Client: The target is the anti-sigma F factor from Bacillota.

Target sequence: MKTNQINLTFSSIPENVGITRLLIASVGAQLDLPLNDIEELKVAVSEAVSNAIIHGYQNNPHHIVYLDLDISNNTLKIIVTDEGCGIPNIEQAMQPAYSTDPERMGLGFVFMQSFMDELQVESTLEVGTTVTMIKHLKQTPISSH

Starting minibinder sequence: QLEGEVTVEYGGFRVEVAFVQDERKQVFFSKLENISDSDAKPTAAEVARMMAAARKAMRELEKTGETEAHITLN

This is the structural model for those sequences.
């Protein structure tokens, strides 16, 4: 599967984070990604979608989250968009949570940065936030025996 | 208002960060590269360390008015 495009809209409810994880797992499997890469993608996308619901829409279930996925040029591009309140200070939001829970970071951006090759965040107060994540798909030269 | 480009290198990895911030709109971009001869990936802790250095450099750029910084961690 060398090219694909999926565009999804869903209500800003926590249950839909799970649906996006299932979608990402299915796409990763169809791309024959290693299981570790699939788990990393699931985490990164879950953080981005949770940010839209929890921070963008402040858990108001009456809004829409946009998920766009594009596979082309050996590249997986994932875009999560909300029309919520925006991020007041992205530089501050990028600070890692430093404590006994190193897996939490403000808006989860450290995981997206760790697991994706490129990350872009564009945010405008009271307009919304767009998170773009890019993973370059590797060709594995490993042959059976 | 914050605007700049920071490069941080650590352990065979490079993070390039670009950012623009005004009163209402902010754009942040980061790119992670393996610049070594190995296929290793950085750990989340290593990425967090590089990003902490990048954030510190961004604050210094704001103070000095410069637009670029290059940091090498050891």

Consultant: Every structure and every effect on binding discussed here is computed by a model, not measured.

Client: What does F28P do to the binder?

Consultant: Phe28, on the binder's third strand, rests against the target's Ile90 and Met94 and pairs its backbone with Val121. The variant is predicted to bind far worse than the starting design, and the model cannot place it reliably. Proline lacks both the aromatic ring and a backbone NH, so it probably undermines packing and strand pairing together.

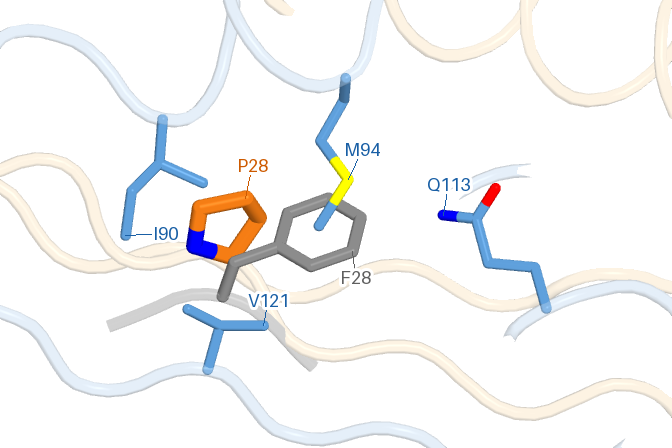
F28P overlaid on the starting pose near target Ile90, Met94, Gln113 and Val121, with the old side chain gray, the new one orange and target residues blue. These views use one predicted model apiece and draw its polar contacts as dashes; only those that persist from model to model count as bonds in the text.

Client: How does E23R compare?

Consultant: Glu23, in a binder loop, only grazes the target's Leu125. The substitution gives a predicted gain, so this variant becomes the parent, the design on which further substitutions are made and judged. Arg23 has no persistent contact with the target, which leaves the gain unexplained.

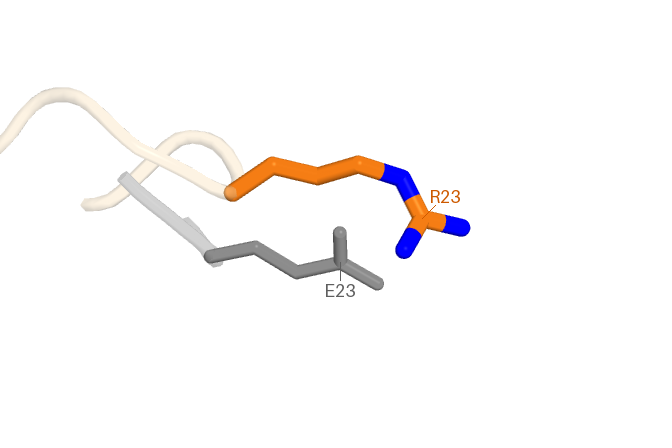
E23R, with no target residue near enough to be drawn.

Client: What about K41N+A48W?

Consultant: The binder's loop residue Lys41 forms salt bridges with target Asp37 and Glu40, though it also lies near the like-charged Lys135. Ala48, on the binder's helix, touches target Pro96. Predicted binding is about the same, and the parent stays. Asn41 gives up the salt bridges, while Trp48 reaches Val110 as well as Pro96. The effects may cancel, or both may be small.

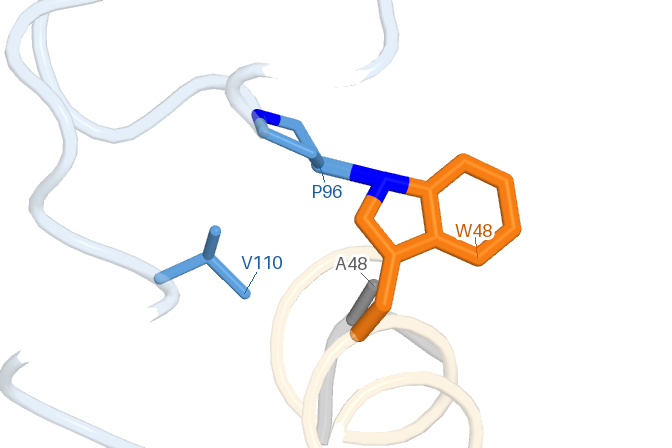
A48W beside target Pro96 and Val110.

Client: And F28A?

Consultant: This removes the binder ring that lies on target Ile90 and Met94. By the model, the variant is much less likely to bind. The binder shifts position, and Ala28 holds no lasting contact, even the backbone bond to Val121. Since alanine can form that bond, the ring's packing probably helps keep the strand in place.

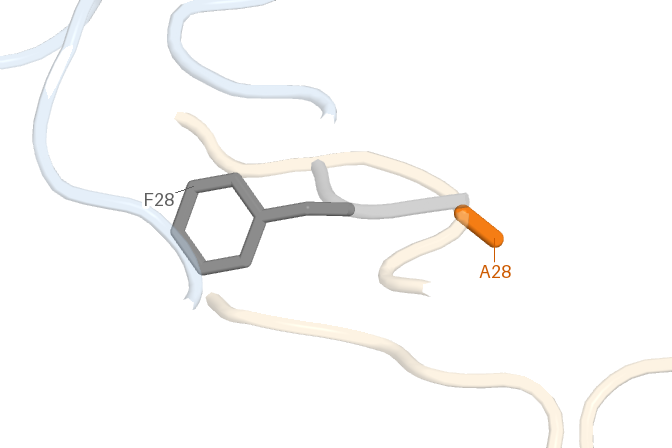
F28A with the parent overlaid on the variant's pose and no target residue near enough to be drawn.

Client: What happens with K25Q?

Consultant: Lys25, on the binder's third strand, lies against target Glu122 and forms a salt bridge with it. The result is a predicted loss, so lysine stays. Gln25 still hydrogen-bonds to Glu122, which suggests that a neutral amide cannot fully replace the attraction between opposite charges.

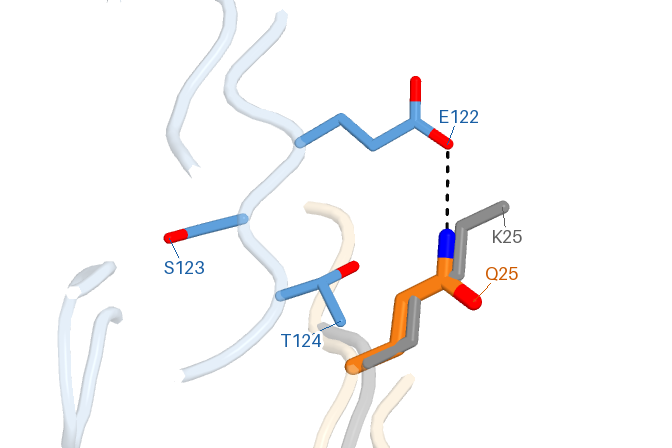
K25Q with target Glu122, Ser123 and Thr124.

Client: How does R59P fare?

Consultant: In the parent, helix residue Arg59 only brushes target Glu91. There is little predicted change, and the substitution is not kept. Pro59 makes no stable contact, and the binder also loses Arg24's backbone pairing with Leu125 and Ala48's packing on Pro96. Those contacts seem dispensable here, although proline generally strains a helix.

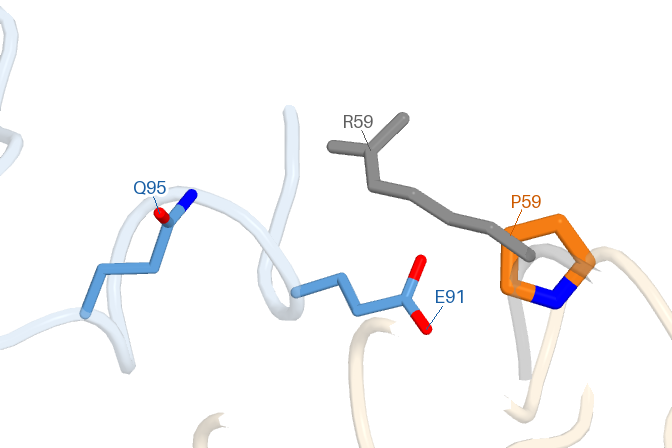
R59P near target Glu91 and Gln95.

Client: What does the model make of F28L?

Consultant: Leucine replaces the binder's phenylalanine over target Ile90 and Met94. This variant is predicted to bind far worse and has no dependable placement on the target. Hydrophobicity alone is apparently insufficient, and the site may need the reach and flat face of the ring.

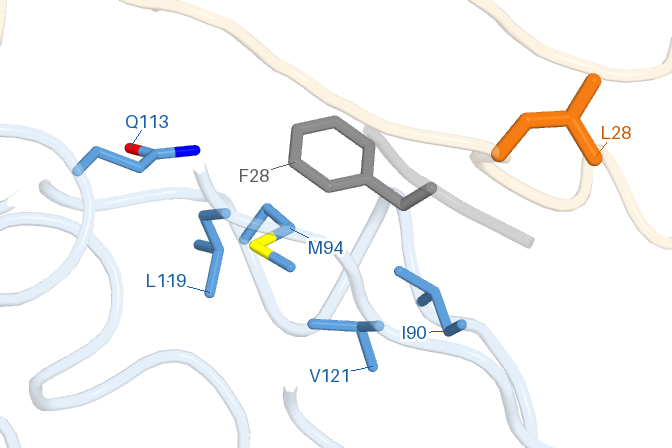
F28L overlaid on the parent's pose, among target Ile90, Met94, Gln113, Leu119 and Val121.

Client: And V27N+F28S?

Consultant: Binder Val27 lies against target Gln120 and Glu122, while Phe28 covers Ile90 and Met94. The predicted loss is large, and the parent stands. The model finds no convincing arrangement for the complex. Both side chains become polar, but the other substitutions at position 28 suggest that losing the ring would be enough, so Asn27 cannot be judged.

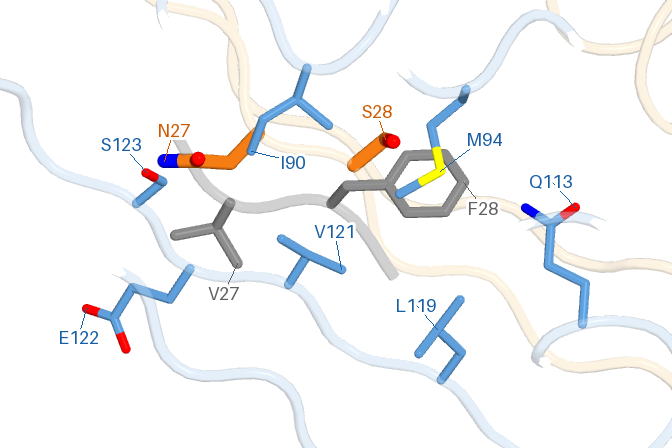
V27N+F28S overlaid on the parent's pose, with target residues including Ile90, Met94, Val121 and Glu122.

Client: What comes of A44L+E62K?

Consultant: Both sit on the binder's helix. Ala44 just reaches target Val110, Phe111 and Ser114, and Glu62 has no regular partner. The variant is more likely to bind, by the model, and becomes the parent, with E23R retained. Leu44 nestles against Phe111 and Phe115, and Lys62 forms a salt bridge with Glu91. Covering aromatic surface and complementing an acid could both help, but their shares cannot be separated.

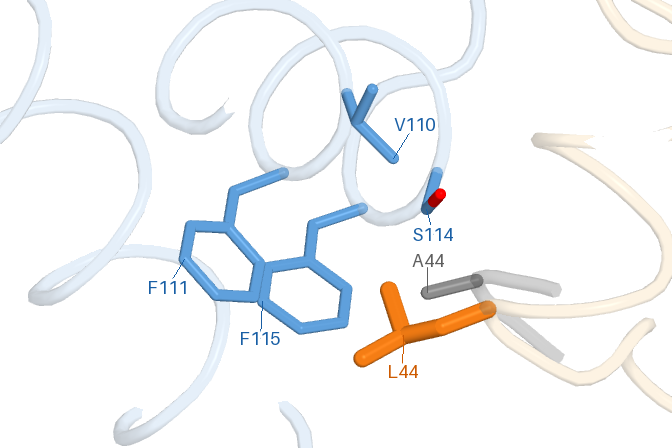
A44L with target Val110, Phe111, Ser114 and Phe115.

Client: How about V27F?

Consultant: The binder's Val27 sits against target Gln120 and Glu122. Phenylalanine brings a large predicted loss. It touches the same residues, and the binder even adds contacts, including Phe19 with Glu91 and Phe29 with Gln120, so the contacts do not account for the result. Perhaps compact, beta-branched valine suits this strand better than a bulky ring.

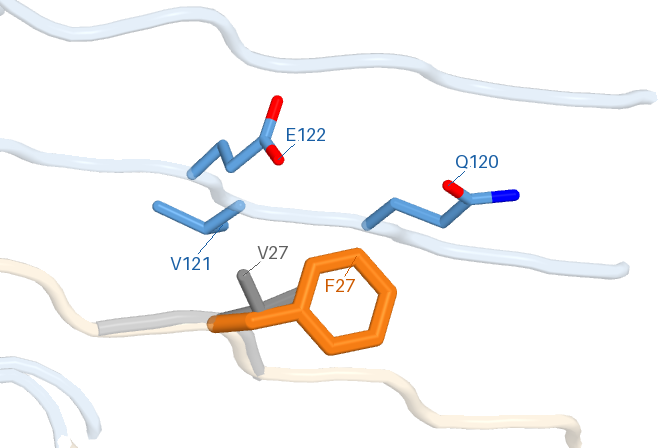
V27F beside target Gln120, Val121 and Glu122.

Client: What is predicted for S30K+R55L?

Consultant: Ser30, on the binder's third strand, pairs its backbone with target Leu119. Arg55, on the helix, hydrogen-bonds to the backbone of target Met94 and leans on Gln95. The variant is predicted to bind much worse and is dropped. It cannot be positioned with confidence, and this pair alone does not show which substitution is responsible.

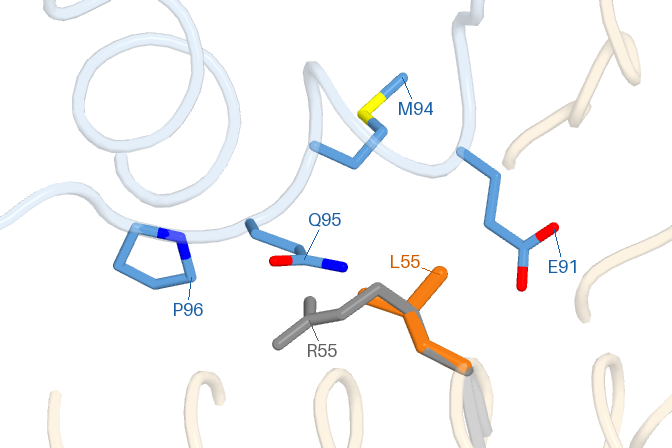
R55L overlaid on the parent's pose, near target Glu91, Met94, Gln95 and Pro96.

Client: And for R55L+M58V?

Consultant: Binder Arg55 has those same contacts with Met94 and Gln95, while its helix neighbour Met58 skims target Glu91. This pair is predicted to bind better and is carried forward as the parent. Leu55 lies across Glu91, Met94 and Gln95, and Val58 meets Glu91. Along the binder's strand, Ser30 and Leu32 gain contact with Gln113, Leu32 leaves Ser114, and Phe29 trades Glu118 for Gln120.

Closer nonpolar packing by the helix may be the reason, though neither substitution is isolated. Since Leu55 is accommodated here, Lys30 is the likelier cause of the previous variant's loss.

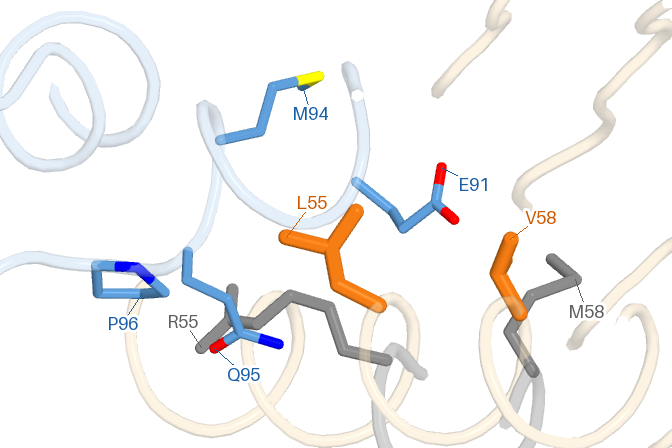
R55L+M58V with target Glu91, Met94, Gln95 and Pro96.

Client: What does Q26L+V27T do?

Consultant: Binder Gln26 hydrogen-bonds to the target backbone at Ile87, Pro88 and Ile90, rests on Ile90 and pairs with Ser123. Val27 touches Gln120 and Glu122. The model rates this variant less likely to bind. Leu26 keeps the packing and pairing, but its side chain cannot hydrogen-bond, and Thr27 makes only glancing contact. Either change could be costly, and new bonds from binder Gln21 and Arg24 apparently do not compensate.

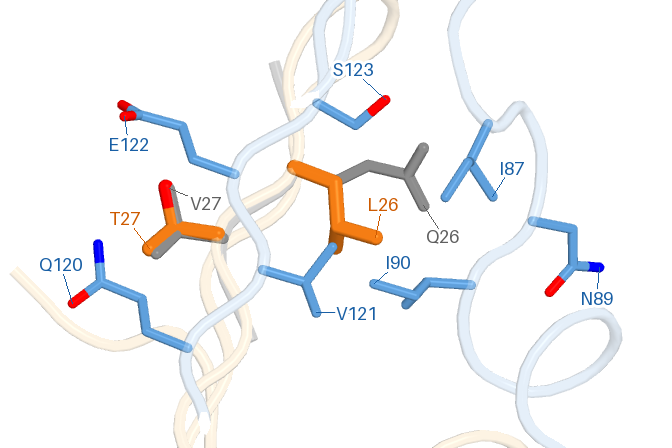
Q26L+V27T with target residues including Ile87, Ile90, Gln120, Glu122 and Ser123.

Client: How does K41P+A52E compare?

Consultant: In the parent, Lys41 forms a salt bridge with target Glu40, and helix residue Ala52 has a backbone hydrogen bond to Gln95 and touches Pro96. Predicted binding hardly moves, so neither substitution is kept. Glu52 preserves alanine's contacts, while Pro41 loses the salt bridge. As with Asn41, this suggests that the bridge contributes little.

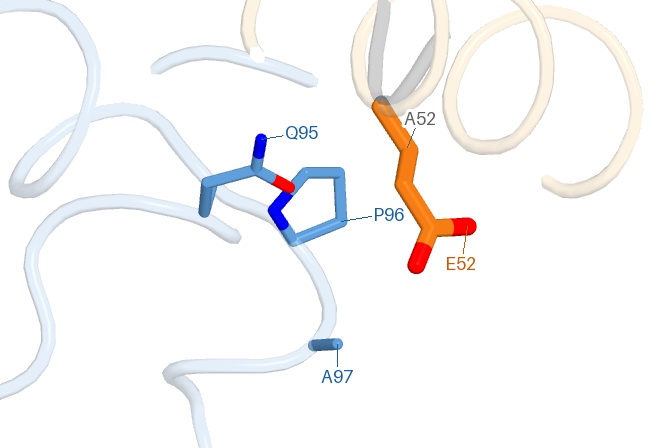
A52E beside target Gln95, Pro96 and Ala97.

Client: What about S30M?

Consultant: The binder's Ser30 now hydrogen-bonds to target Gln113 as well as pairing with Leu119. The prediction is about level with the parent, which stays. Met30 keeps the pairing and exchanges the Gln113 bond for packing against Met94 and Leu119, while binder Met51 gains contact with Phe109. A long side chain can evidently fit, so the suspected trouble with lysine may be its charge in these nonpolar surroundings.

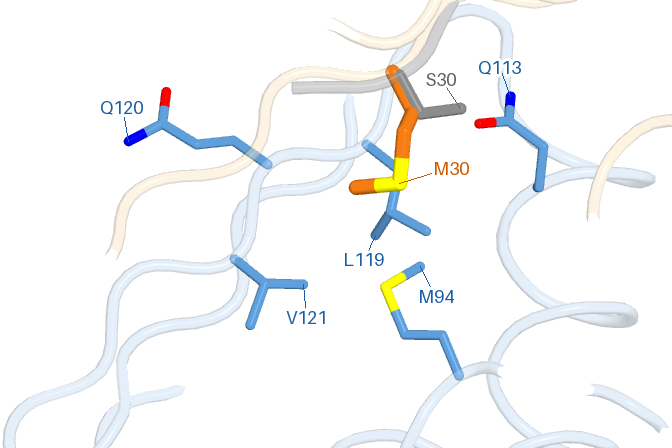
S30M among target Met94, Gln113, Leu119, Gln120 and Val121.

Client: And R24Y+Q26K?

Consultant: Binder loop residue Arg24 has a backbone hydrogen bond with target Thr124, and Gln26 bonds to the backbone of Ile87, Pro88 and Ile90. The pair yields a predicted loss. Tyr24 only brushes Ser123 through Leu125. Lys26 rests on Pro88 and Ile90 and still pairs with Ser123, but lacks glutamine's side-chain bonds, and binder Ala52 loses its bond to Gln95. The missing amide is a plausible cause, though tyrosine could contribute.

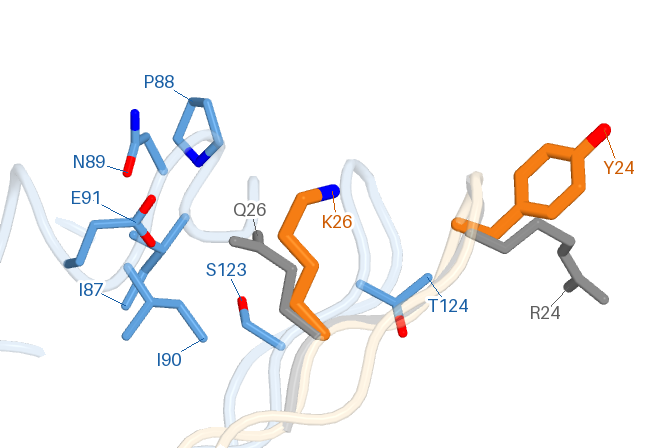
R24Y+Q26K with target residues including Ile87, Pro88, Ile90, Ser123 and Thr124.

Client: What happens with R24D?

Consultant: This replaces the binder arginine that has the backbone bond with target Thr124. The variant is about as likely to bind as the parent, by the model, and is not adopted. Asp24 touches Ser123 through Leu125 only lightly. Tolerance of a charge reversal suggests a permissive position, and points toward Lys26 in the preceding loss.

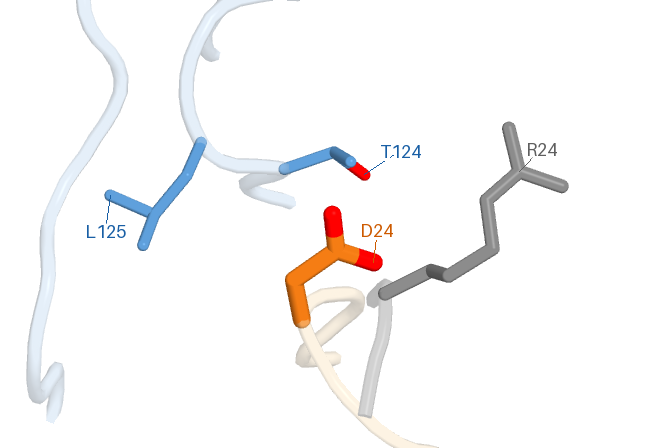
R24D near target Thr124 and Leu125.

Client: How does Q26L+F28A fare?

Consultant: Binder Gln26 bonds to the target backbone around Pro88, and Phe28 lies on Ile90 and Met94. The variant is predicted to bind worse. Both positions keep their backbone pairing and Leu26 touches Asn89 and Ile90, but the amide's bonds and the ring's packing disappear, as does some packing on Gln120 and Pro96. Binder Phe19 and Gln21 gain contacts with Ile90. That may soften the loss compared with F28A alone, although the parents differ too.

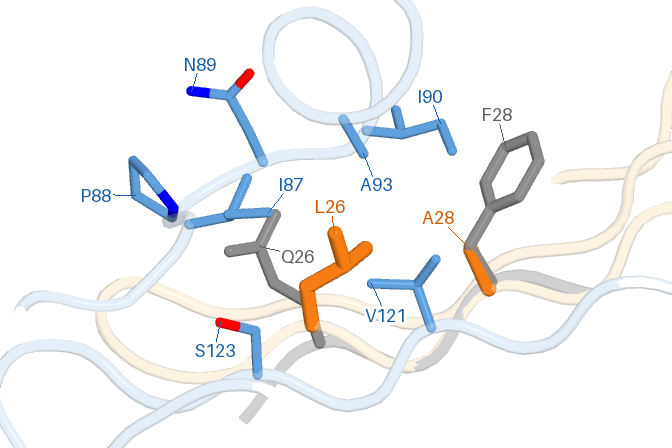
Q26L+F28A with target residues including Ile87, Pro88, Asn89, Ile90, Val121 and Ser123.

Client: Which design ranks highest overall?

Consultant: The one carrying E23R+A44L+R55L+M58V+E62K. It is predicted to bind far better than the start, and its interface is modelled with confidence.

Final sequence: QLEGEVTVEYGGFRVEVAFVQDRRKQVFFSKLENISDSDAKPTLAEVARMMAAALKAVRELKKTGETEAHITLN

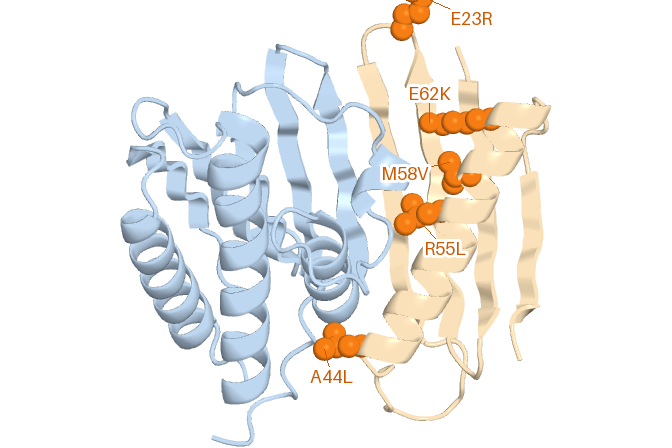
The whole final complex, with the target pale blue, the binder pale orange and side chains that differ from the start as orange spheres.

Client: What does this target want from a binder?

Consultant: The predictions favor a binder strand whose residues 26, 28, 30 and 32 pair with the target backbone at Ser123, Val121, Leu119 and Asp117. The clearest side-chain preference is for Phe28 over target Ile90 and Met94. Beside it, they favor a positive Lys25 against Glu122, a compact Val27 and, on evidence from paired substitutions, the Gln26 amide bonding to the target backbone.

On the helix, they favor nonpolar Leu44 against target Phe111 and Phe115, Leu55 and Val58 along the stretch from Glu91 to Gln95, and a positive Lys62 near Glu91, though these are supported only as pairs. Arg23 is preferred for no visible reason, while binder positions 24, 41, 48, 52 and 59 appear more tolerant.

The predictions argue against removing the ring at 28, even for leucine, placing phenylalanine at 27, or giving up the charge at 25 or the amide at 26. Lysine at 30 is probably also best avoided, although serine and methionine both fit there.